Interviewer: The target is a gamma-glutamylcyclotransferase AIG2-like domain-containing protein from Actinomycetota, with this sequence: MHRLPVAPPAACDPHRPGEAGAPLVVSSPHLLFVYGTLRPGEVRWHHLEPFVVGEGVPATVPGQLFDTGLEYPAAMFDRAGTIHGRVYQLAAATLDAALAHLDEVEGAVRGLYHRVVVGTSDGEQAWAYQCGDERLLVRHLEHGDWMLR

The starting design is an 85-residue minibinder: MKEELKSFKKLEKEFEKYKKKFPYISGFIIAIAHLFKTAYEKGDIKRMKEVVEIFRKFLEILKSAKSEKEARKKMKKLLRELIAQ

This is the structural model for those sequences.
């Protein structure tokens, strides 16, 4: 018999599925905002490519973008500013597999980056990877665009 | 169901042989494995067979492709068709 999970939020809500506290299918975005190495033509695009539908669209989100000095950027979405990137729709049938794979690639399981929900310039909600290690915030890119670095 | 699982595992082994030639195809195995797992968990034998058939086509693409870009484009098209079913 399975033990009670470490129901850490002291959640009394029997309708809260999953220990991650993530919204279920209804509230989970099917959009991903990318601003760095996951973009087409960048080194990590091949990790995202099988899961996207269509060509994506240009978009911005609030925040600050940094050059880490390690050939990739880091973003903080809880700051004032504008980050330029693209939004891609993720195919629903493989959404969970896509997010699990990207979490591994972006080091989210180790706290290097955190997957968060961001509001795009078009009023959509999308997943995005926020920096989890402030030591990576080396050089602020005031223009907010990794492609202009 | 057992037959489809055996077929899928054989195709996985064959797919691994192409990673040296085409280092950027791993996302496709992740996607198709997820679709197979989903069908397996539901006991959906027909869907398992459809996924296996598309996976066989992935291998035909990898066998004949002239470039990795060509292979990924063709596999993505098949994957979208599989999902649309």
């Amino acid at each position: 018999m399975h033990r009670l999970p470490v129901a850490p939020p002291a959640a009394c809500d029997p309708h809260r599925p999953g220990e991650a506290g993530a919204p279920l299918v209804v509230s989970s975005p099917h959009l991903l905002f990318v601003y760095g190495t996951l973009r087409p033509g960048e080194v990590r695009w091949h990790h995202l490519e099988p899961f996207v539908v269509g060509e994506g669209v240009p978009a911005t989100v609030p925040g600050q973008l940094f050059d880490t000095g390690l050939e990739y950027p880091a973003a903080m979405f809880d700051r004032a500013g504008t980050i330029h990137g693209r939004v891609y729709q993720l195919a629903a049938a493989t959404l969970d597999a896509a997010l699990a794979h990207l979490d591994e690639v972006e080091g989210a399981v180790r706290g290097l980056y955190h997957r968060v929900v961001v509001g795009t310039s078009d009023g959509e909600q999308a997943w995005a990877y926020q920096c989890g290690d402030e030591r990576l915030l080396v050089r602020h890119l005031e223009h907010g665009d990794w492609m202009l670095r | 169901m057992k037959e489809e699982l055996k077929s899928f595992k054989k195709l996985e082994k064959e797919f691994e042989k192409y990673k040296k030639k085409f280092p950027y195809i791993s996302g496709f195995i992740i996607a198709i494995a997820h679709l197979f797992k989903t069908a397996y968990e539901k006991g959906d034998i027909k869907r398992m067979k459809e996924v296996v058939e598309i996976f066989r086509k992935f291998l035909e693409i990898l066998k004949s492709a002239k470039s990795e870009k060509e292979a990924r484009k063709k596999m993505k098209k098949l994957l979208r068709e599989l999902i649309a079913q």

Where do they meet?

Designer: Every structure and outcome here is computed by a prediction model, with no binding measured. On the binder's helix 2, F28, I30 and A31 cover target P50, F51 and H101, while H34 and L35 lie against target A93, T94 and A97. The binder's Y24 reaches from a loop to target H46. From helix 4, R72 forms a salt bridge with target E49, L79 touches target P50, R80 hydrogen-bonds to the target backbone at P50 and V52, and I83 meets target A93.

Interviewer: The first round changes the binder's F to Y at position 28 and L to Y at position 79. What happens?

Designer: Predicted affinity is much lower, so the start remains the running best. Both original residues rest on target P50, and with two tyrosines the model finds no reliable placement. Crowding around the proline is plausible, but this round cannot separate the mutations.

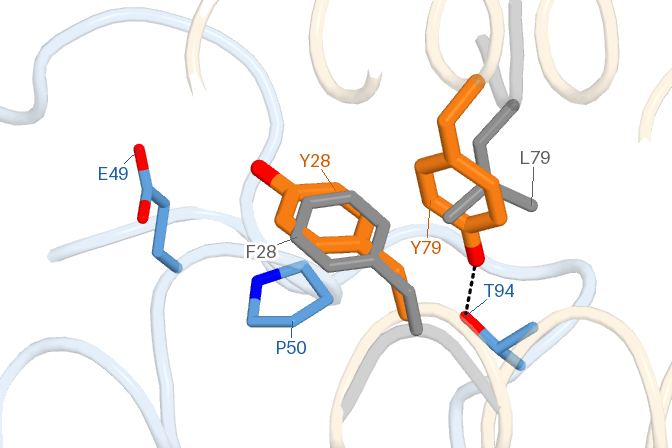
F to Y at position 28 and L to Y at position 79 near target E49, P50 and T94, with old side chains gray, new ones orange and target residues blue. Only one of the repeated predictions is pictured each time, with dashes for its possible hydrogen bonds; the text follows the consensus of the predictions, so the two can differ.

Interviewer: What about F to Y at position 28 alone?

Designer: The calculation favors it, and it becomes the running best. The ring still lies on target P50, and the added hydroxyl can donate a hydrogen bond to target E49. That points to the bulky tyrosine at 79 as the likely trouble in the previous round.

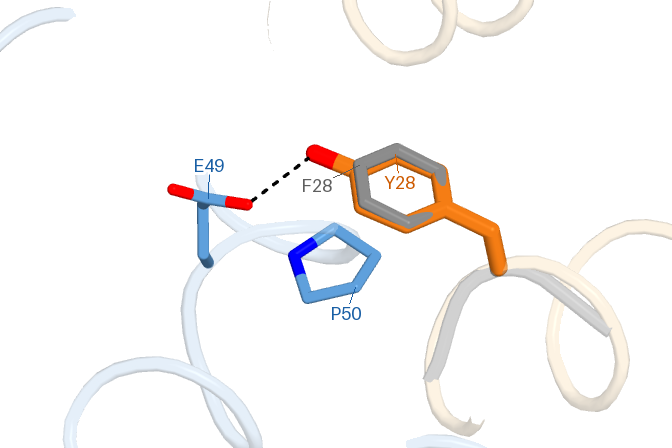
F to Y at position 28, beside target E49 and P50.

Interviewer: And R to H at position 72 with L to M at position 79?

Designer: The pair is strongly disfavored. Histidine, shorter and usually uncharged, loses arginine's salt bridge to target E49, and methionine only grazes target P50, where leucine sits snugly. New salt bridges from binder K76 and R80 to target E49 and E55, respectively, apparently cannot compensate.

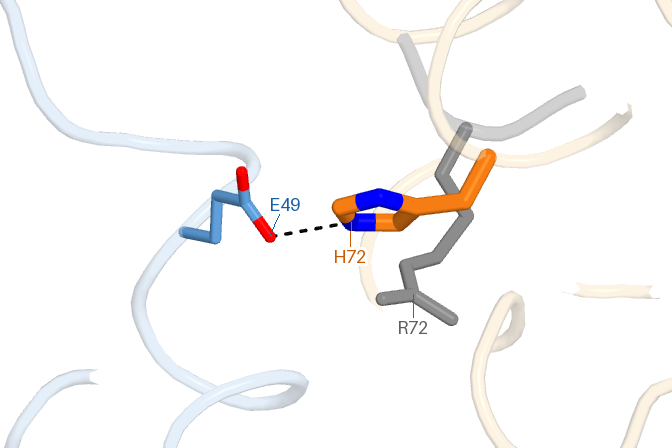
R to H at position 72, beside target E49.

Interviewer: How does I to L at position 30 fare?

Designer: Predicted affinity is lower, so isoleucine stays. It touches both F51 and H101 on the target, whereas leucine keeps only H101. The two side chains are the same size, so where they branch probably matters.

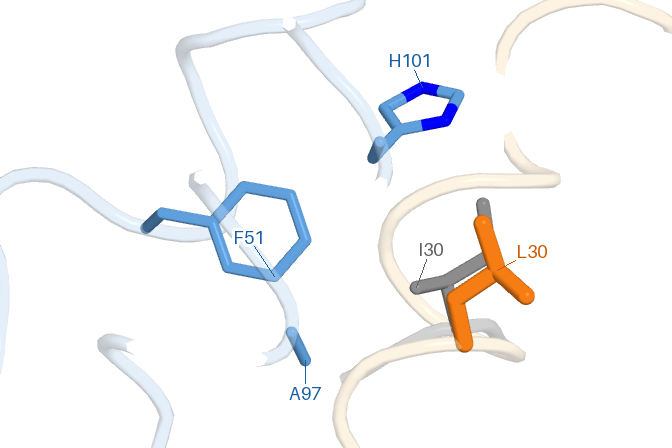
I to L at position 30, with target F51, A97 and H101.

Interviewer: Next come H to Y at position 34 and L to A at position 78.

Designer: Predicted affinity is much higher, and both mutations carry forward. Tyrosine gives up histidine's hydrogen bond to the backbone of target A93, but keeps target T94 and A97 and extends to D96. Binder K76 also gains a hydrogen bond to the backbone of target V52. Position 78, on helix 4, makes no lasting contact either way, so the larger ring is the tempting explanation, though neither mutation is isolated.

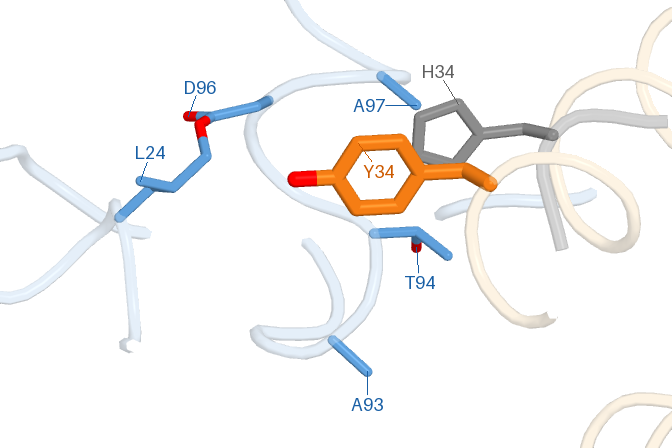
H to Y at position 34, with target A93, T94, D96 and A97.

Interviewer: What follows from Y to N at position 28 with K to A at position 42?

Designer: The calculation strongly disfavors them. Asparagine still touches target P50 but loses the hydrogen bond to target E49, probably for lack of reach. Position 42 on helix 2 stays out of the interface, although an indirect effect is possible.

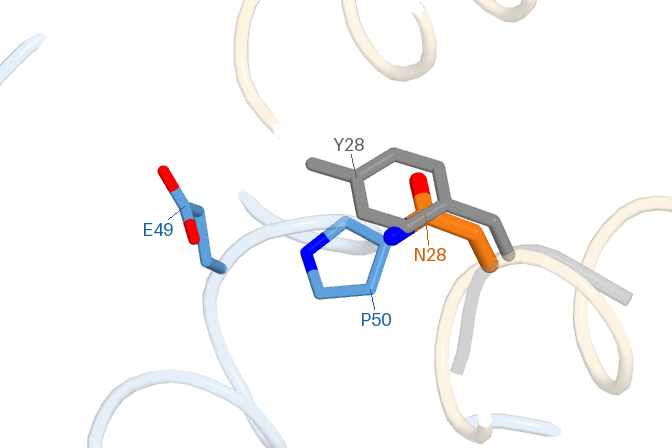
Y to N at position 28, beside target E49 and P50.

Interviewer: And E to V at position 41?

Designer: Predicted affinity is essentially unchanged, and the running best stands. Neither side chain at this helix 2 position engages the target steadily. Binder I83 picks up a contact with target A93, to no evident benefit.

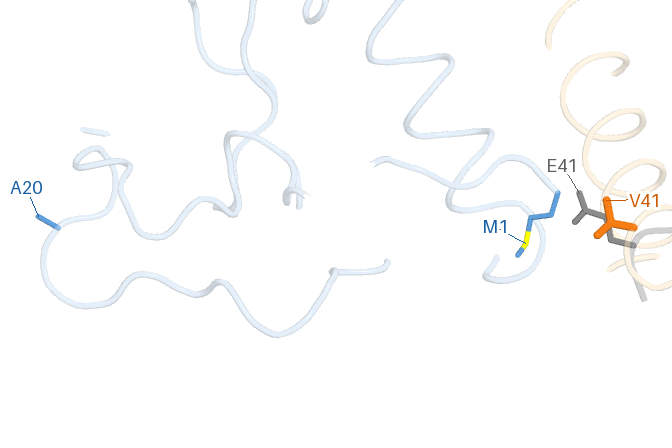
E to V at position 41, with target M1 and A20.

Interviewer: What about Y to E at position 28 plus I to A at position 30?

Designer: This gives far lower predicted affinity, with no dependable binding arrangement. Glutamate would put a negative charge near target E49, where tyrosine offers a hydrogen bond, and alanine would remove most of the side chain that meets target F51 and H101. Either could be responsible.

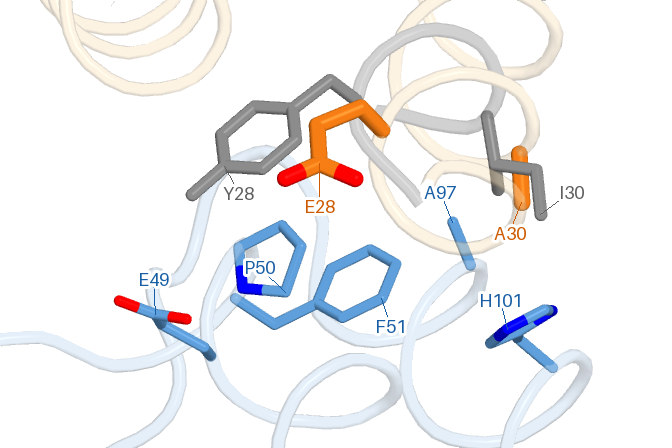
Y to E at position 28 and I to A at position 30, with target E49, P50, F51 and H101.

Interviewer: How about E to A at position 41?

Designer: The calculation is indifferent, so glutamate stays. Alanine makes no persistent target contact either, and the similar results for all three residues suggest a tolerant position.

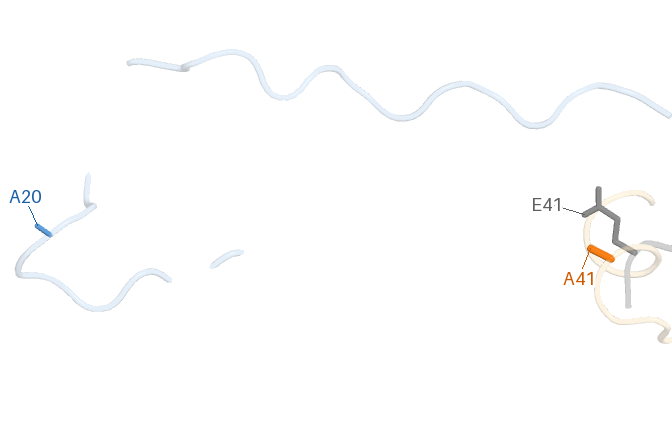
E to A at position 41, with target A20.

Interviewer: This round pairs Y to Q at position 28 with K to R at position 76.

Designer: It is heavily disfavored. In the running best, Y28 hydrogen-bonds to target E49 and covers P50, while K76 bonds to the target backbone at E49 and V52. Both replacements can donate hydrogen bonds, but glutamine has no ring and arginine has a broader tip. The modelled complex is too uncertain to show which difference matters.

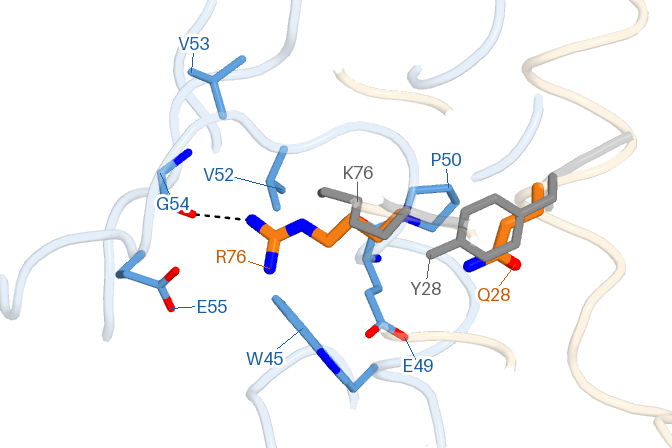
Y to Q at position 28 and K to R at position 76, with target E49, P50, V52 and their neighbors.

Interviewer: And A to L at position 31 with Y to I at position 34?

Designer: Predicted affinity drops sharply, and the binder has no clear placement. Leucine may be too large for the space alanine fills against target F51, while isoleucine may not span target T94, D96 and A97 as tyrosine does.

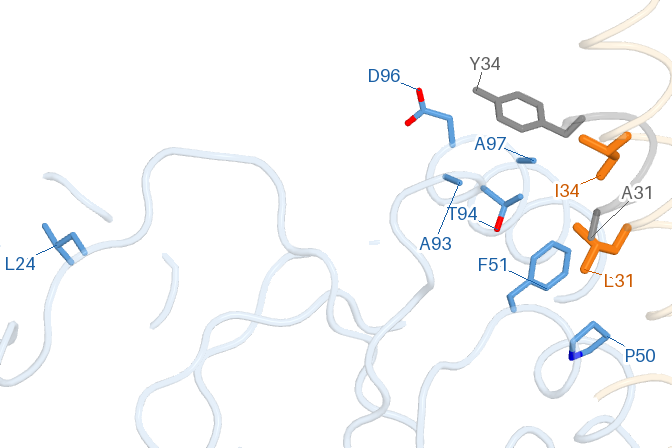
A to L at position 31 and Y to I at position 34, with target F51, T94, D96 and A97.

Interviewer: What comes of Y to K at position 24 and F to I at position 55?

Designer: The calculation favors the pair, and both join the running best. Lysine in the loop lies against target H46, just as tyrosine does, and position 55 on helix 3 has no stable target contact before or after. The contacts do not explain the gain.

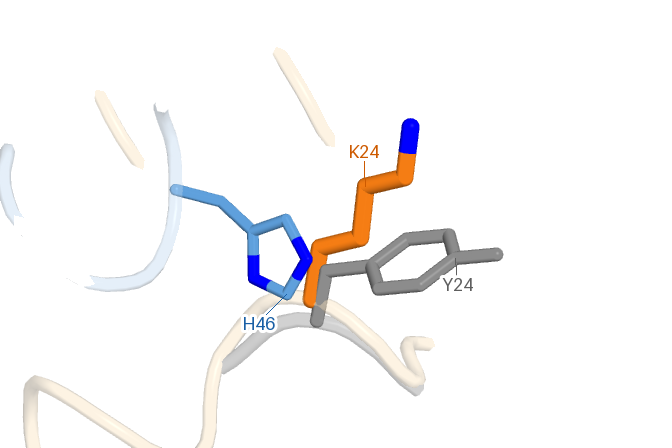
Y to K at position 24, beside target H46.

Interviewer: Next are Y to N at position 34 and L to Y at position 79.

Designer: Predicted affinity is far lower, and no convincing complex emerges. The ring over target T94, D96 and A97 is gone, and a bulkier residue replaces the leucine on target P50. Both designs with tyrosine at 79 end this way, though each carries another mutation.

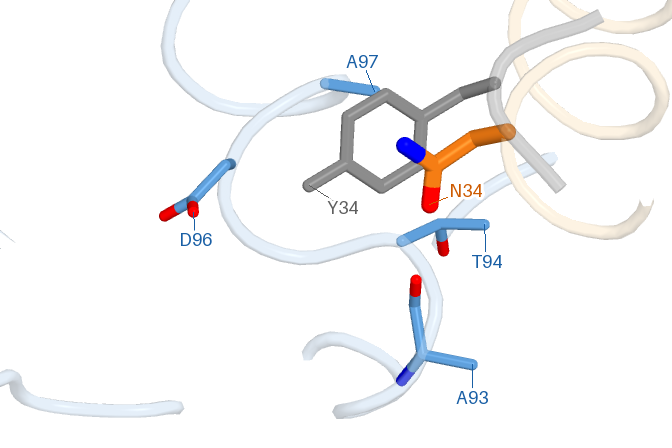
Y to N at position 34, with target A93, T94, D96 and A97.

Interviewer: What about L to P at position 35 with R to K at position 72?

Designer: They are disfavored by a wide margin. Proline loses leucine's contacts with target A93 and T94 and may distort helix 2. Lysine keeps the salt bridge to target E49, but not arginine's close fit against H46 and E49. The binder shifts: its K76 gains a salt bridge to target E49, but its Y28 lets go of that glutamate and its I30 leaves target F51.

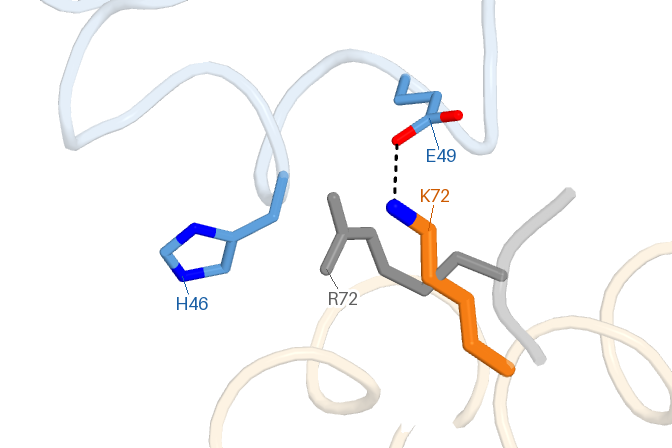
R to K at position 72, beside target H46 and E49.

Interviewer: And K to E at position 24 with Y to L at position 28?

Designer: The result is much lower predicted affinity, with the binder's position unresolved. Leucine cannot supply tyrosine's hydrogen bond to target E49, and reversing the charge beside target H46 may also hurt. Their shares are unknown.

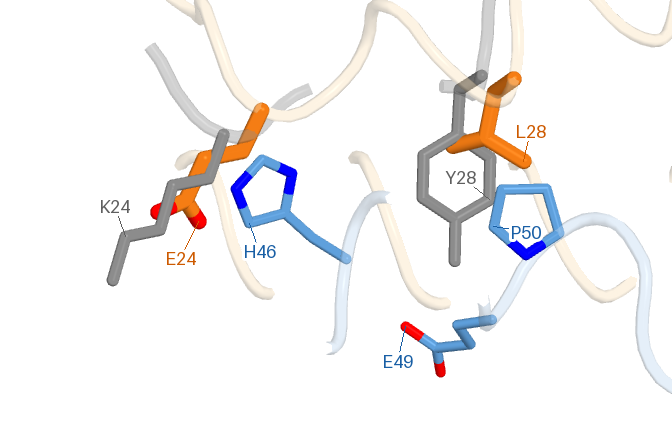
K to E at position 24 and Y to L at position 28, with target H46, E49 and P50.

Interviewer: How does A to T at position 31 do?

Designer: It is strongly disfavored by the calculation. Threonine keeps alanine's contact with target F51 and adds target T94, but binder I30 loses target F51 and binder L35 loses target A93. The branched side chain seems to prop the helix away, gaining a contact at its neighbors' expense.

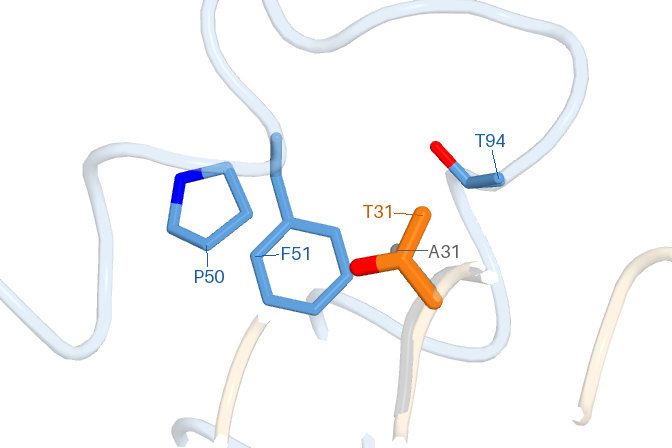
A to T at position 31, with target P50, F51 and T94.

Interviewer: And Y to V at position 34?

Designer: Predicted affinity is lower, so tyrosine stays. Valine retains target T94 and A97 but not D96. As a single mutation, this supports the idea that tyrosine's reach is useful.

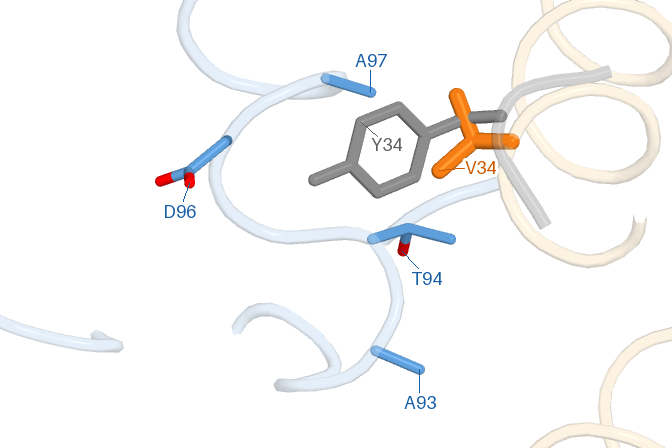
Y to V at position 34, with target A93, T94, D96 and A97.

Interviewer: What happens with G to A at position 27 and R to F at position 72?

Designer: The calculation heavily disfavors the combination. On helix 2, glycine only brushes target P50 and F51, while alanine presses against target H47 and P50. Phenylalanine loses the salt bridge and hardly reaches target E49. Binder Y28 also parts from target E49, and binder I30 from target F51. The lost charge, the added methyl group or both could be unsettling the fit.

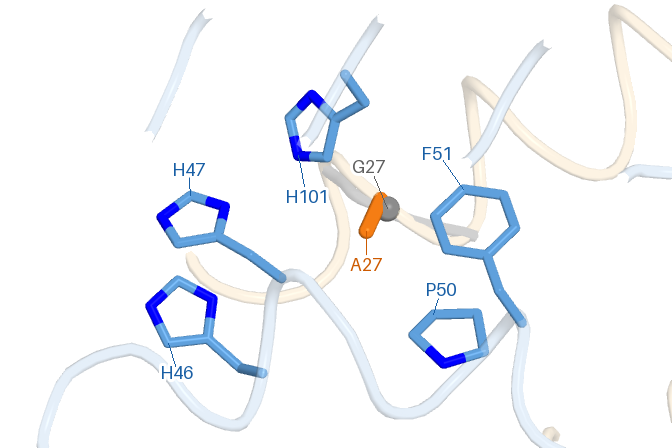
G to A at position 27, with target H47, P50, F51 and their neighbors.

Interviewer: Which design comes out best overall?

Designer: The one carrying Y to K at position 24, F to Y at position 28, H to Y at position 34, F to I at position 55 and L to A at position 78. Its predicted affinity is much higher than the start's, and its interface is modelled with confidence. Its sequence is: MKEELKSFKKLEKEFEKYKKKFPKISGYIIAIAYLFKTAYEKGDIKRMKEVVEIIRKFLEILKSAKSEKEARKKMKKALRELIAQ

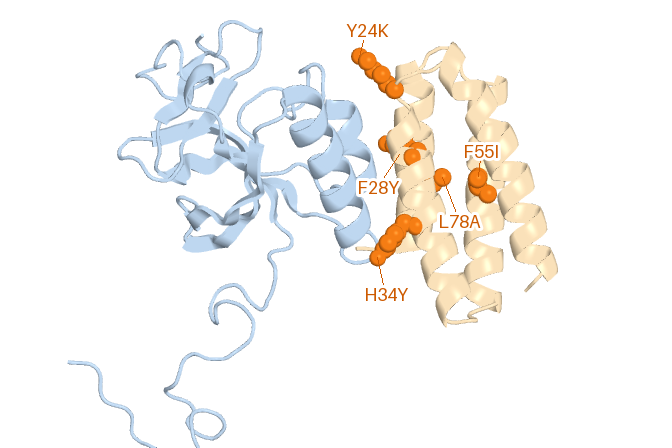
The final complex, with the target pale blue, the binder pale orange and side chains that differ from the start as orange spheres.

Interviewer: So what does this target want from a binder?

Designer: Around target E49 and P50, the predictions favor tyrosine at 28, which supplies both a ring and a hydrogen bond donor. They also favor keeping arginine at 72 for the salt bridge, lysine at 76 for the target backbone and leucine at 79 for the proline, although those three are only ever changed alongside another mutation.

Along helix 2, they favor a close fit: isoleucine at 30 across target F51 and H101, a small alanine at 31, a long aromatic side chain at 34 reaching target D96, and leucine retained at 35 against target A93 and T94. Either lysine or tyrosine at 24 can meet target H46, and position 41 appears free to vary.

The predictions argue against extra bulk at 31 and, from paired mutations, against tyrosine at 79, proline within helix 2, losing the positive charge at 72 or giving up the ring at 28.